Mutating a nanobody against a PadR family regulator

The target was a PadR family transcriptional regulator from Pseudomonadota, or possibly one domain of it. The site spanned helices, strands and loops, mixing hydrophobic side chains with polar and charged ones.

Target sequence: MKMSQSGLLVLKVFLEHASAPIYGYTLMQAAGISSGTLYPLLARFEAEGLLTSAWETSDPAKAGRPRRRLYRMTAHGTRVATEVLSQLRGGVLV

Starting nanobody (VHH, 120 residues): DVQLVESGGGLVQAGGSLGLSCAASGTISNILGMGWYRQAPGKQREMVATSIIFGITKYADSAKGRFTISRDNAKNTVYLQMNSLKPEDTAVYYCNYVLLVGAFSLRDYWGQGTQVTVSS

The predicted pose of the binder on its target:
């Protein structure tokens, strides 16, 4: 699998945050990348089965704030990310 | 079940400072975010500041450089320090906790609100 530096940073954020879902804004800030870089990566990772995403579900009358897109790493994504990052110890390939 | 209690609102002169707090009680787990929102008369509720995982914060443009959100996990309390207050900051301020209750299902909890009034 060919992986950019930004892709590795995103996978690392997911691995550090266990199994909890993450907002796109959180991913941008934690990985230190722009939205223009992030969202194509998220789309690719989801297409490859590494992530799933959905709009948050909540009682709209009680939420009182805009709905946001949440992203989760799949079990397959966890295995792939762990392998890729372990093979690149000490460096990141672009 | 989570209950939120806000305090610290009041009347202050323009240029002054005010600290808000929001204590949460009950069983609290799987928190995705905490924040402060405000609603002025005749306006929609707007985000002021949020604190999310990894210690990442987000501020409305109107609050940047003047307001600071912080958290005391031991007390289950979130704070909003407001400095250099302006009359346009006058509003009811609400704290918000967002908990994960399913794979993509969230539950919002809101405080009852505390009035902040900034006189010119």
């Amino acid at each position: 699998m060919k992986m950019s530096q930004s892709g590795l940073l995103v996978l690392k954020v997911f691995l550090e945050h266990a199994s909890a879902p993450i907002y796109g804004y959180t991913l941008m800030q934690a990985a230190g990348i722009s939205s223009g870089t992030l969202y194509p990566l998220l789309a690719r990772f989801e297409a490859e089965g590494l992530l799933t995403s959905a709009w948050e579900t909540s009682d709209p009358a009680k939420a009182g704030r805009p709905r946001r897109r949440l992203y989760r790493m799949t079990a397959h994504g966890t295995r792939v990310a762990t392998e890729v990052l372990s093979q690149l110890r000490g460096g990141v390939l672009v | 079940d989570v209950q939120l209690v806000e305090s610290g609102g009041g009347l202050v002169q323009a240029g002054g400072s005010l600290g808000l707090s929001c204590a949460a009680s009950g069983t609290i787990s799987n928190i995705l975010g905490m924040g402060w929102y405000r609603q002025a008369p005749g306006k929609q509720r707007e985000m002021v500041a949020t604190s999310i995982i990894f210690g990442i914060t987000k501020y409305a443009d109107s609050a940047k450089g003047r307001f600071t959100i912080s958290r005391d996990n031991a007390k289950n309390t979130v704070y909003l320090q407001m400095n250099s207050l302006k009359p346009e900051d006058t509003a009811v301020y609400y704290c918000n906790y967002v908990l994960l209750v399913g794979a993509f299902s969230l539950r919002d909890y809101w405080g009852q609100g505390t009035q902040v009034t900034v006189s010119s």

All structures and binding outcomes here were computed, and no affinity was measured. Residues are numbered sequentially along each chain, without an antibody numbering scheme. Each mutant was made from, and compared with, the best design so far, called the parent sequence.

Mutant 1. I52L, in CDR2, was predicted to strengthen binding. The nanobody's Ile52 had rested against the target's Thr26, whereas leucine lay against neighbouring Tyr25, and the nanobody's Phe54 also reached Glu16. Moving the side chain's branch point outward may have suited the tyrosine ring. This mutant became the parent sequence.

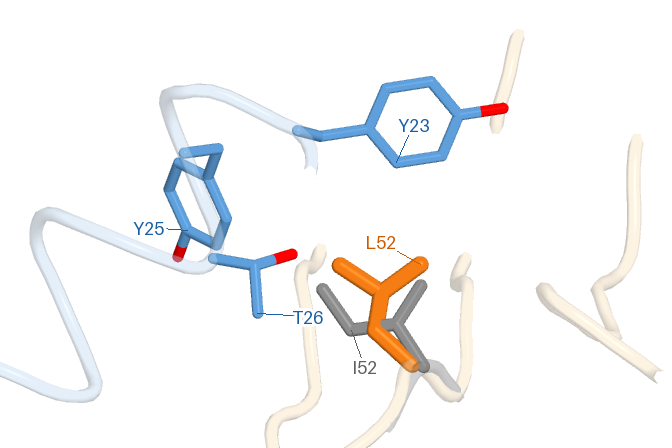
I52L, with the old side chain in gray, the new one in orange, and target residues Tyr23, Tyr25 and Thr26 in blue. Throughout, dashed lines are the polar contacts of just the one model drawn; some don't hold up in repeat predictions, and the text doesn't count them.

Mutant 2. With K58H, L100G and F104Y together, computed binding fell sharply, and no reliable complex emerged. In the parent, CDR2's Lys58 had touched the target's Tyr25, while in CDR3 Leu100 met Pro21 and Phe104 lay across the target's strands. The loss could not be pinned on any one mutation, and none was kept.

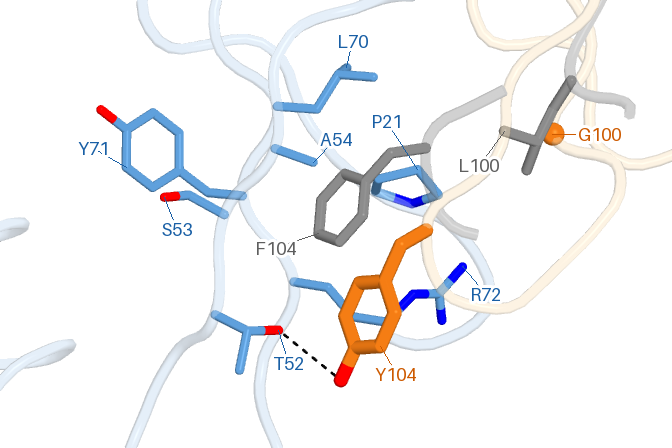
F104Y and L100G beside target residues including Pro21, Leu70 and Arg72.

Mutant 3. F54A, in CDR2, gave a predicted gain. Phenylalanine had spread over the target's Val13, Glu16, His17, Thr26 and Ala30, of which alanine retained only His17. The shrinking contact did not explain the gain, though a bulky ring may have hindered the loop from settling. Ala54 was carried forward.

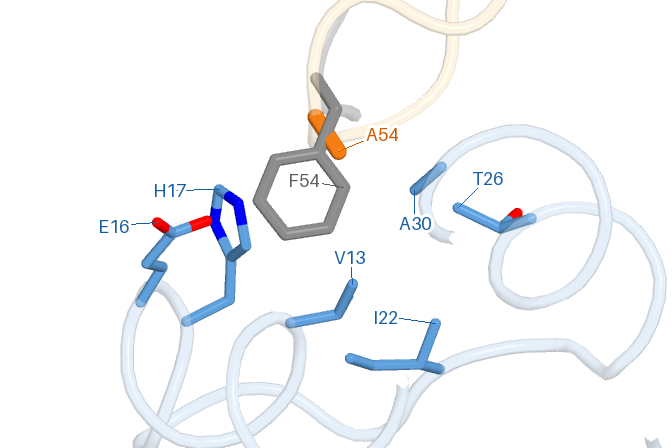
F54A with target residues including Val13, His17, Thr26 and Ala30.

Mutant 4. The modelled interface deteriorated with L52F. The new ring kept leucine's contact with the target's Tyr25 and added Tyr23 and Arg68, so broader contact again did not mean a better design. A rigid aromatic side chain may have fitted less comfortably among these large neighbours. The parent sequence kept Leu52.

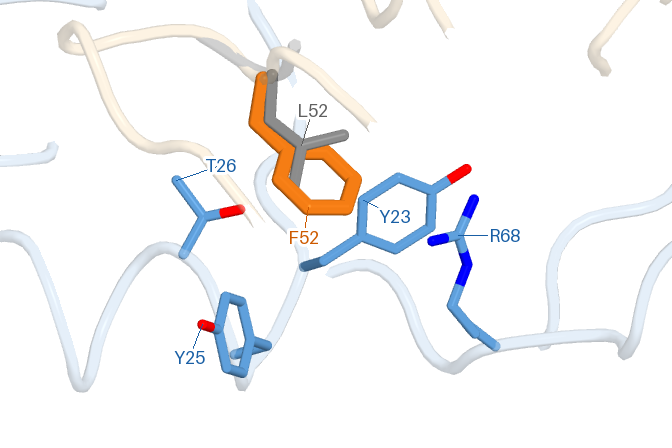
L52F among target residues Tyr23, Tyr25, Thr26 and Arg68.

Mutant 5. I56G, in CDR2, left computed binding essentially unchanged. Isoleucine had covered the target's Tyr25, Thr26, Gln29 and Ala30, while glycine only grazed Thr26 and Gln29. However, the backbone of the nanobody's Thr57 now hydrogen-bonded to Gln29, and Leu52 reached the target's Tyr23, perhaps offsetting the loss. The mutation was not adopted.

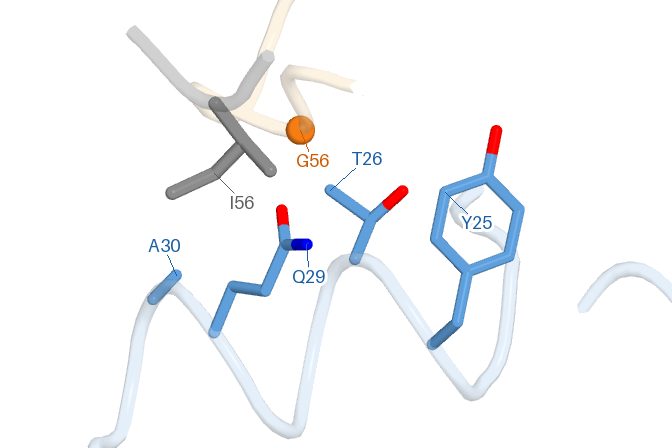
I56G against target residues Tyr25, Thr26, Gln29 and Ala30.

Mutant 6. L106Q, in CDR3, made no appreciable predicted difference. Glutamine preserved leucine's contacts with the target's Glu56 and Leu70 and added a hydrogen bond to Tyr23. In exchange, nanobody positions 104 and 106 lost their backbone-to-backbone hydrogen bonds with the target's Thr57. These changes seemed to balance, and Leu106 stayed.

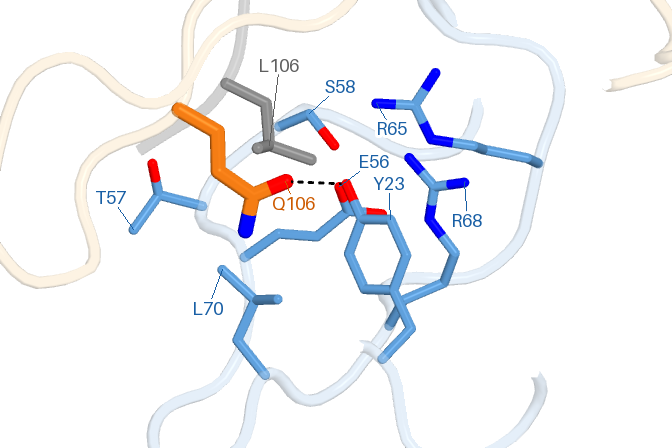
L106Q with target residues including Tyr23, Glu56, Thr57 and Leu70.

Mutant 7. F104L was predicted to impair binding severely. Leucine still touched the target's Ser53, Ala54, Leu70 and Arg72, and also met Pro21 and Thr52. But its backbone no longer paired with the target's Thr57, and the nanobody's Ser105 lost its hydrogen bond to that residue too. The flat ring may have been needed to seat CDR3, and Phe104 was retained.

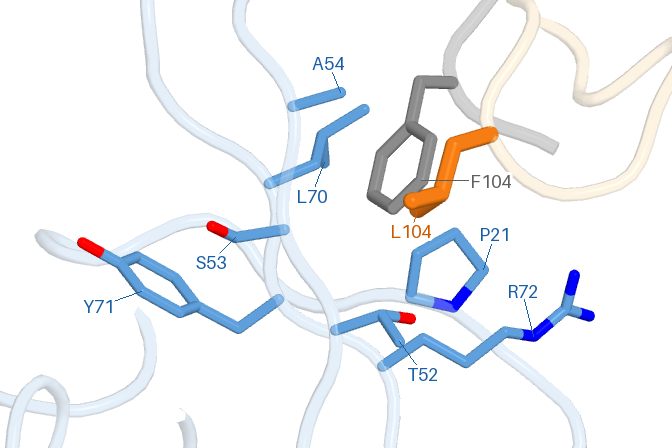
F104L beside target residues including Ser53, Ala54, Leu70 and Arg72.

Mutant 8. A large predicted loss followed S105D, in CDR3. Serine had hydrogen-bonded to the target's Thr57, which aspartate scarcely reached, and the flanking Phe104 and Leu106 lost their backbone pairing with it. Mutant 6 had tolerated losing that pairing, so the serine's own bond, or the new negative charge near the target's Glu56, may have mattered more. The mutant was discarded.

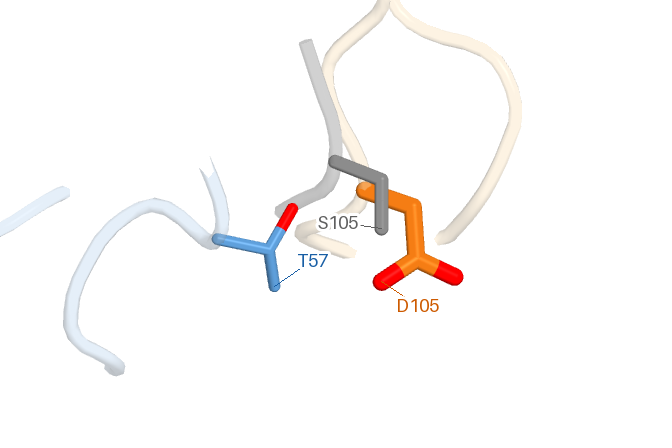
S105D next to the target's Thr57.

Mutant 9. Combining L52V, I56G and T57L in CDR2 was predicted to improve binding. Position 52 traded the target's Tyr25 for Tyr23, and Gly56 gave up most of isoleucine's contact with the helix. Position 57, which had only brushed Tyr25, now made a backbone hydrogen bond to Gln29. Elsewhere, the nanobody's Leu32 met Tyr23, Ala54 met Ile22 and Lys58 leaned on Arg68. I56G alone had been neutral, and no single mutation could be credited. All three entered the parent sequence.

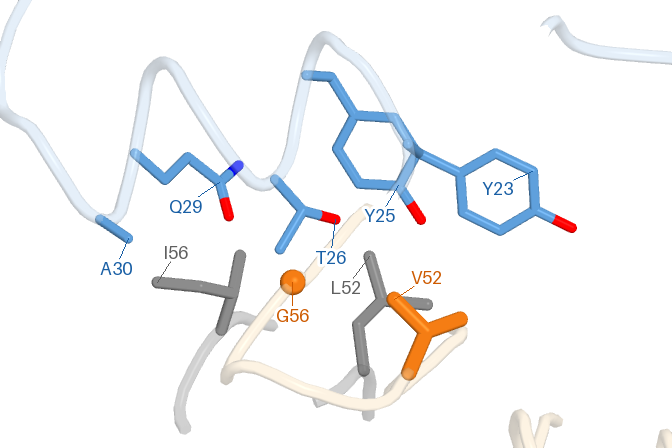
I56G and L52V with target residues including Tyr23, Tyr25 and Gln29.

Mutant 10. Computed binding went up with L100I, in CDR3. Both side chains rested on the target's Pro21, a nonpolar ring suited to an aliphatic partner, while the nanobody's Leu32 ceased to touch it. The contacts offered no clear reason for the gain, although isoleucine may have fitted the proline more snugly. Ile100 was kept.

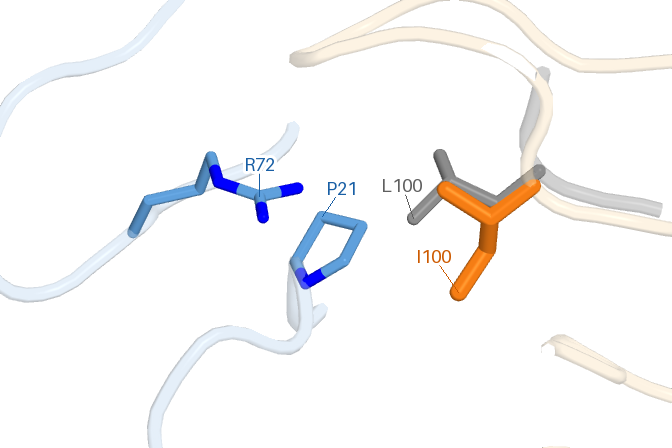
L100I near target residues Pro21 and Arg72.

Mutant 11. L106K was predicted to weaken binding greatly, leaving no dependable model of the complex. Leucine had lain against the target's Glu56 and Leu70. Since neutral glutamine had been tolerated in an earlier parent, the trouble was plausibly a positive charge beside Leu70 and near the target's arginines, despite the adjacent glutamate. The parent sequence stood.

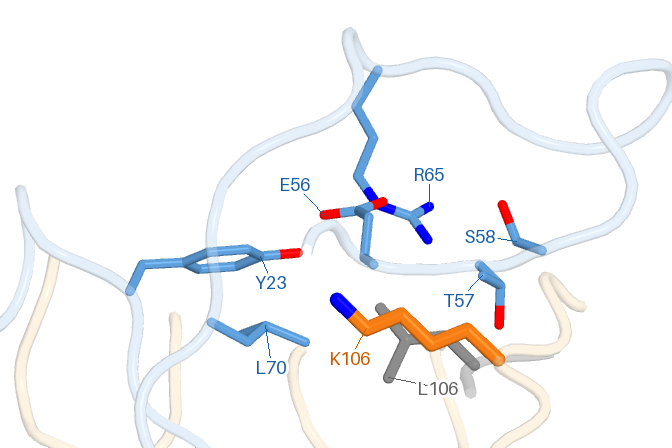
L106K laid onto the parent's pose, with target residues including Glu56, Arg65 and Leu70.

Mutant 12. F104Y, now on its own, caused a steep predicted loss, and the nanobody could not be placed with confidence. Phenylalanine had nestled against the target's Thr52, Ser53, Ala54, Leu70 and Arg72. Tyrosine adds only a hydroxyl, which may have lacked room or a hydrogen-bonding partner there. This mutation might alone have accounted for mutant 2, and it was rejected.

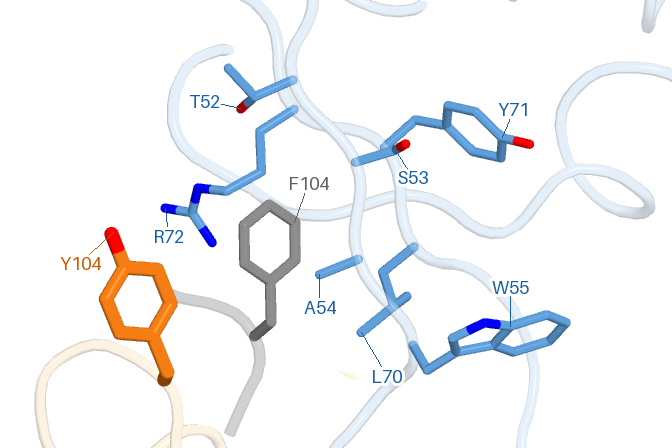
F104Y laid onto the parent's pose, with target residues including Thr52, Ala54, Leu70 and Arg72.

Mutant 13. Under L32V, I100V and S105V, the modelled interface deteriorated badly, with no trustworthy binding arrangement. CDR1's Leu32 had contacted the target's Tyr23, Ile100 its Pro21, and Ser105 its Thr57. Valine shortened the first two side chains and removed the third's hydroxyl, and any of these changes could have been responsible. None was carried forward.

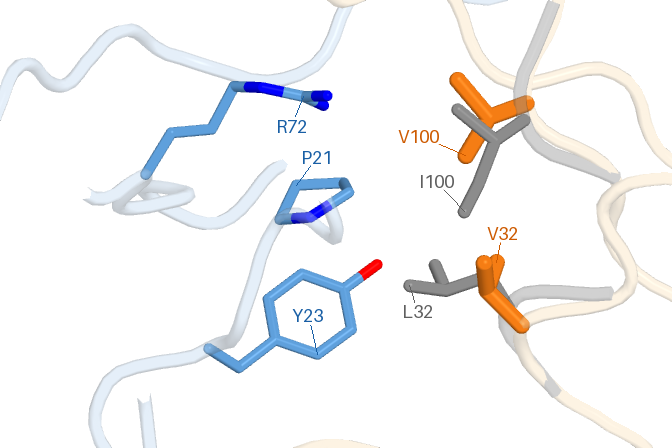
L32V and I100V laid onto the parent's pose, with target residues Pro21, Tyr23 and Arg72.

Mutant 14. A54G, A103G and F104Y together sent computed binding far down, again without a reliable complex. Ala54 had touched the target's His17 and Ile22, and the backbone of CDR3's Ala103 had hydrogen-bonded to Arg72. Because F104Y alone had done comparable harm, little could be learned about the glycines. The parent sequence was unchanged.

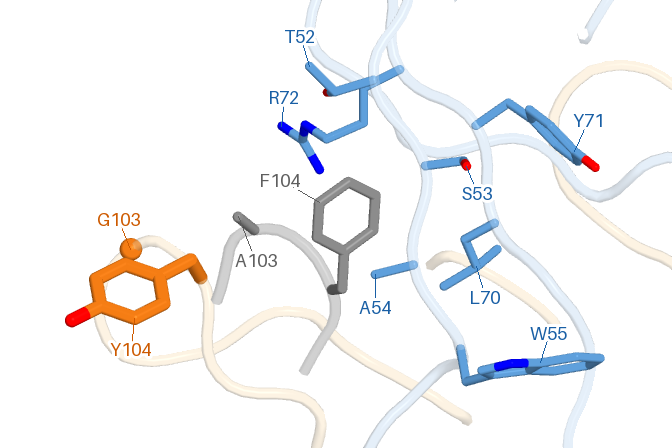
F104Y and A103G laid onto the parent's pose, with target residues including Ala54, Leu70 and Arg72.

Mutant 15. I53F, in CDR2, was predicted to impair binding heavily, and the resulting placement was uncertain. Isoleucine had only skimmed the target's Ala20, Pro21 and Thr26, so lost contact was an unlikely explanation. The larger ring may instead have crowded the target's loop or reshaped CDR2. Ile53 remained.

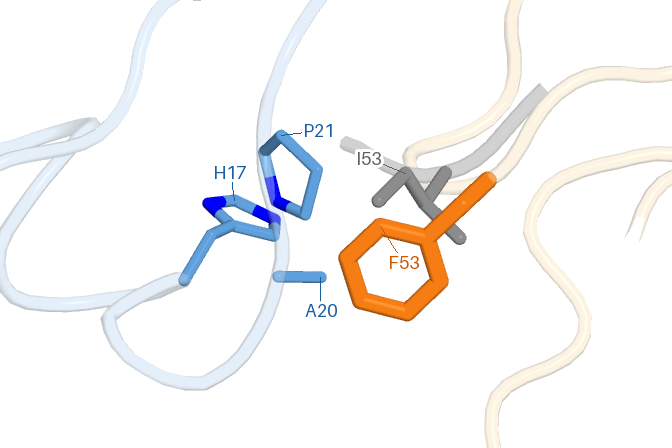
I53F near target residues His17, Ala20 and Pro21.

Mutant 16. L57T restored the starting residue and brought a large predicted loss, with no credible bound model. Leu57 had bonded to the target's Gln29 through its backbone, which threonine had also managed in mutant 5. The contacts therefore did not explain the result, though leucine may have supported the shape of CDR2 in this later parent. Leu57 was kept.

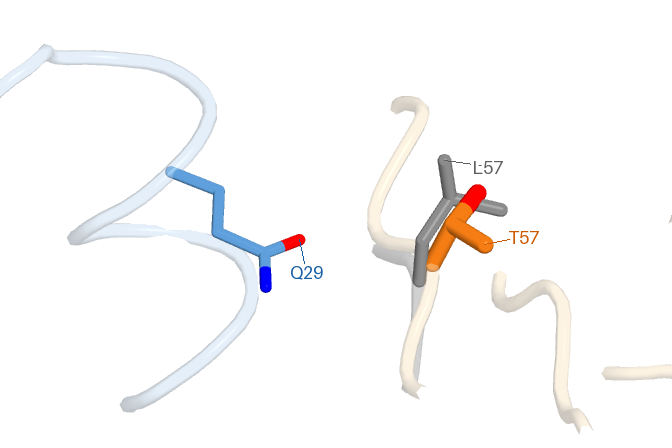
L57T laid onto the parent's pose, beside the target's Gln29.

The best design overall was mutant 10, which differed from the start by I52V, F54A, I56G, T57L and L100I. Its predicted binding was far better than the starting nanobody's, and its interface was modelled with confidence.

Final sequence: DVQLVESGGGLVQAGGSLGLSCAASGTISNILGMGWYRQAPGKQREMVATSVIAGGLKYADSAKGRFTISRDNAKNTVYLQMNSLKPEDTAVYYCNYVLIVGAFSLRDYWGQGTQVTVSS

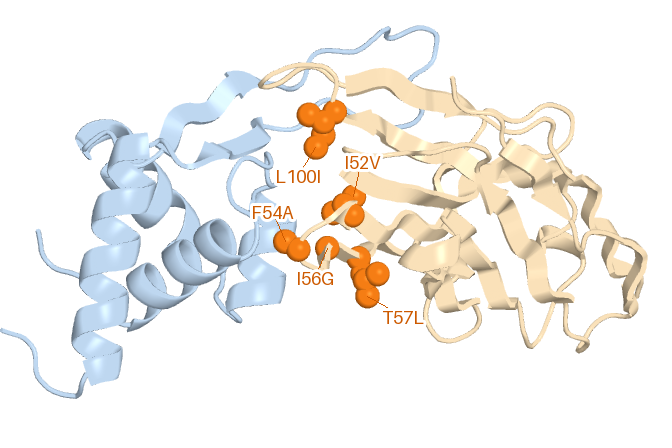
The whole final complex, with the target in pale blue, the nanobody in pale orange and the side chains that differ from the start as orange spheres.

Against this target, the predictions favored a firmly seated CDR3: phenylalanine at 104 against the target's strands, serine at 105 bonded to its Thr57, an uncharged residue at 106 beside its Leu70, and isoleucine at 100 on its Pro21. The nanobody's Asp108 formed a salt bridge with the target's Arg65, and framework Trp110 met Lys62 and Gly64, though neither nanobody residue was tested by mutation.

In CDR2, the predictions favored small or aliphatic side chains: leucine or valine at 52 by the target's tyrosines, isoleucine at 53, alanine at 54, and leucine at 57 in the company of Val52 and Gly56. They argued against phenylalanine at 52, 53 or 54, tyrosine or leucine at 104, aspartate at 105 and lysine at 106.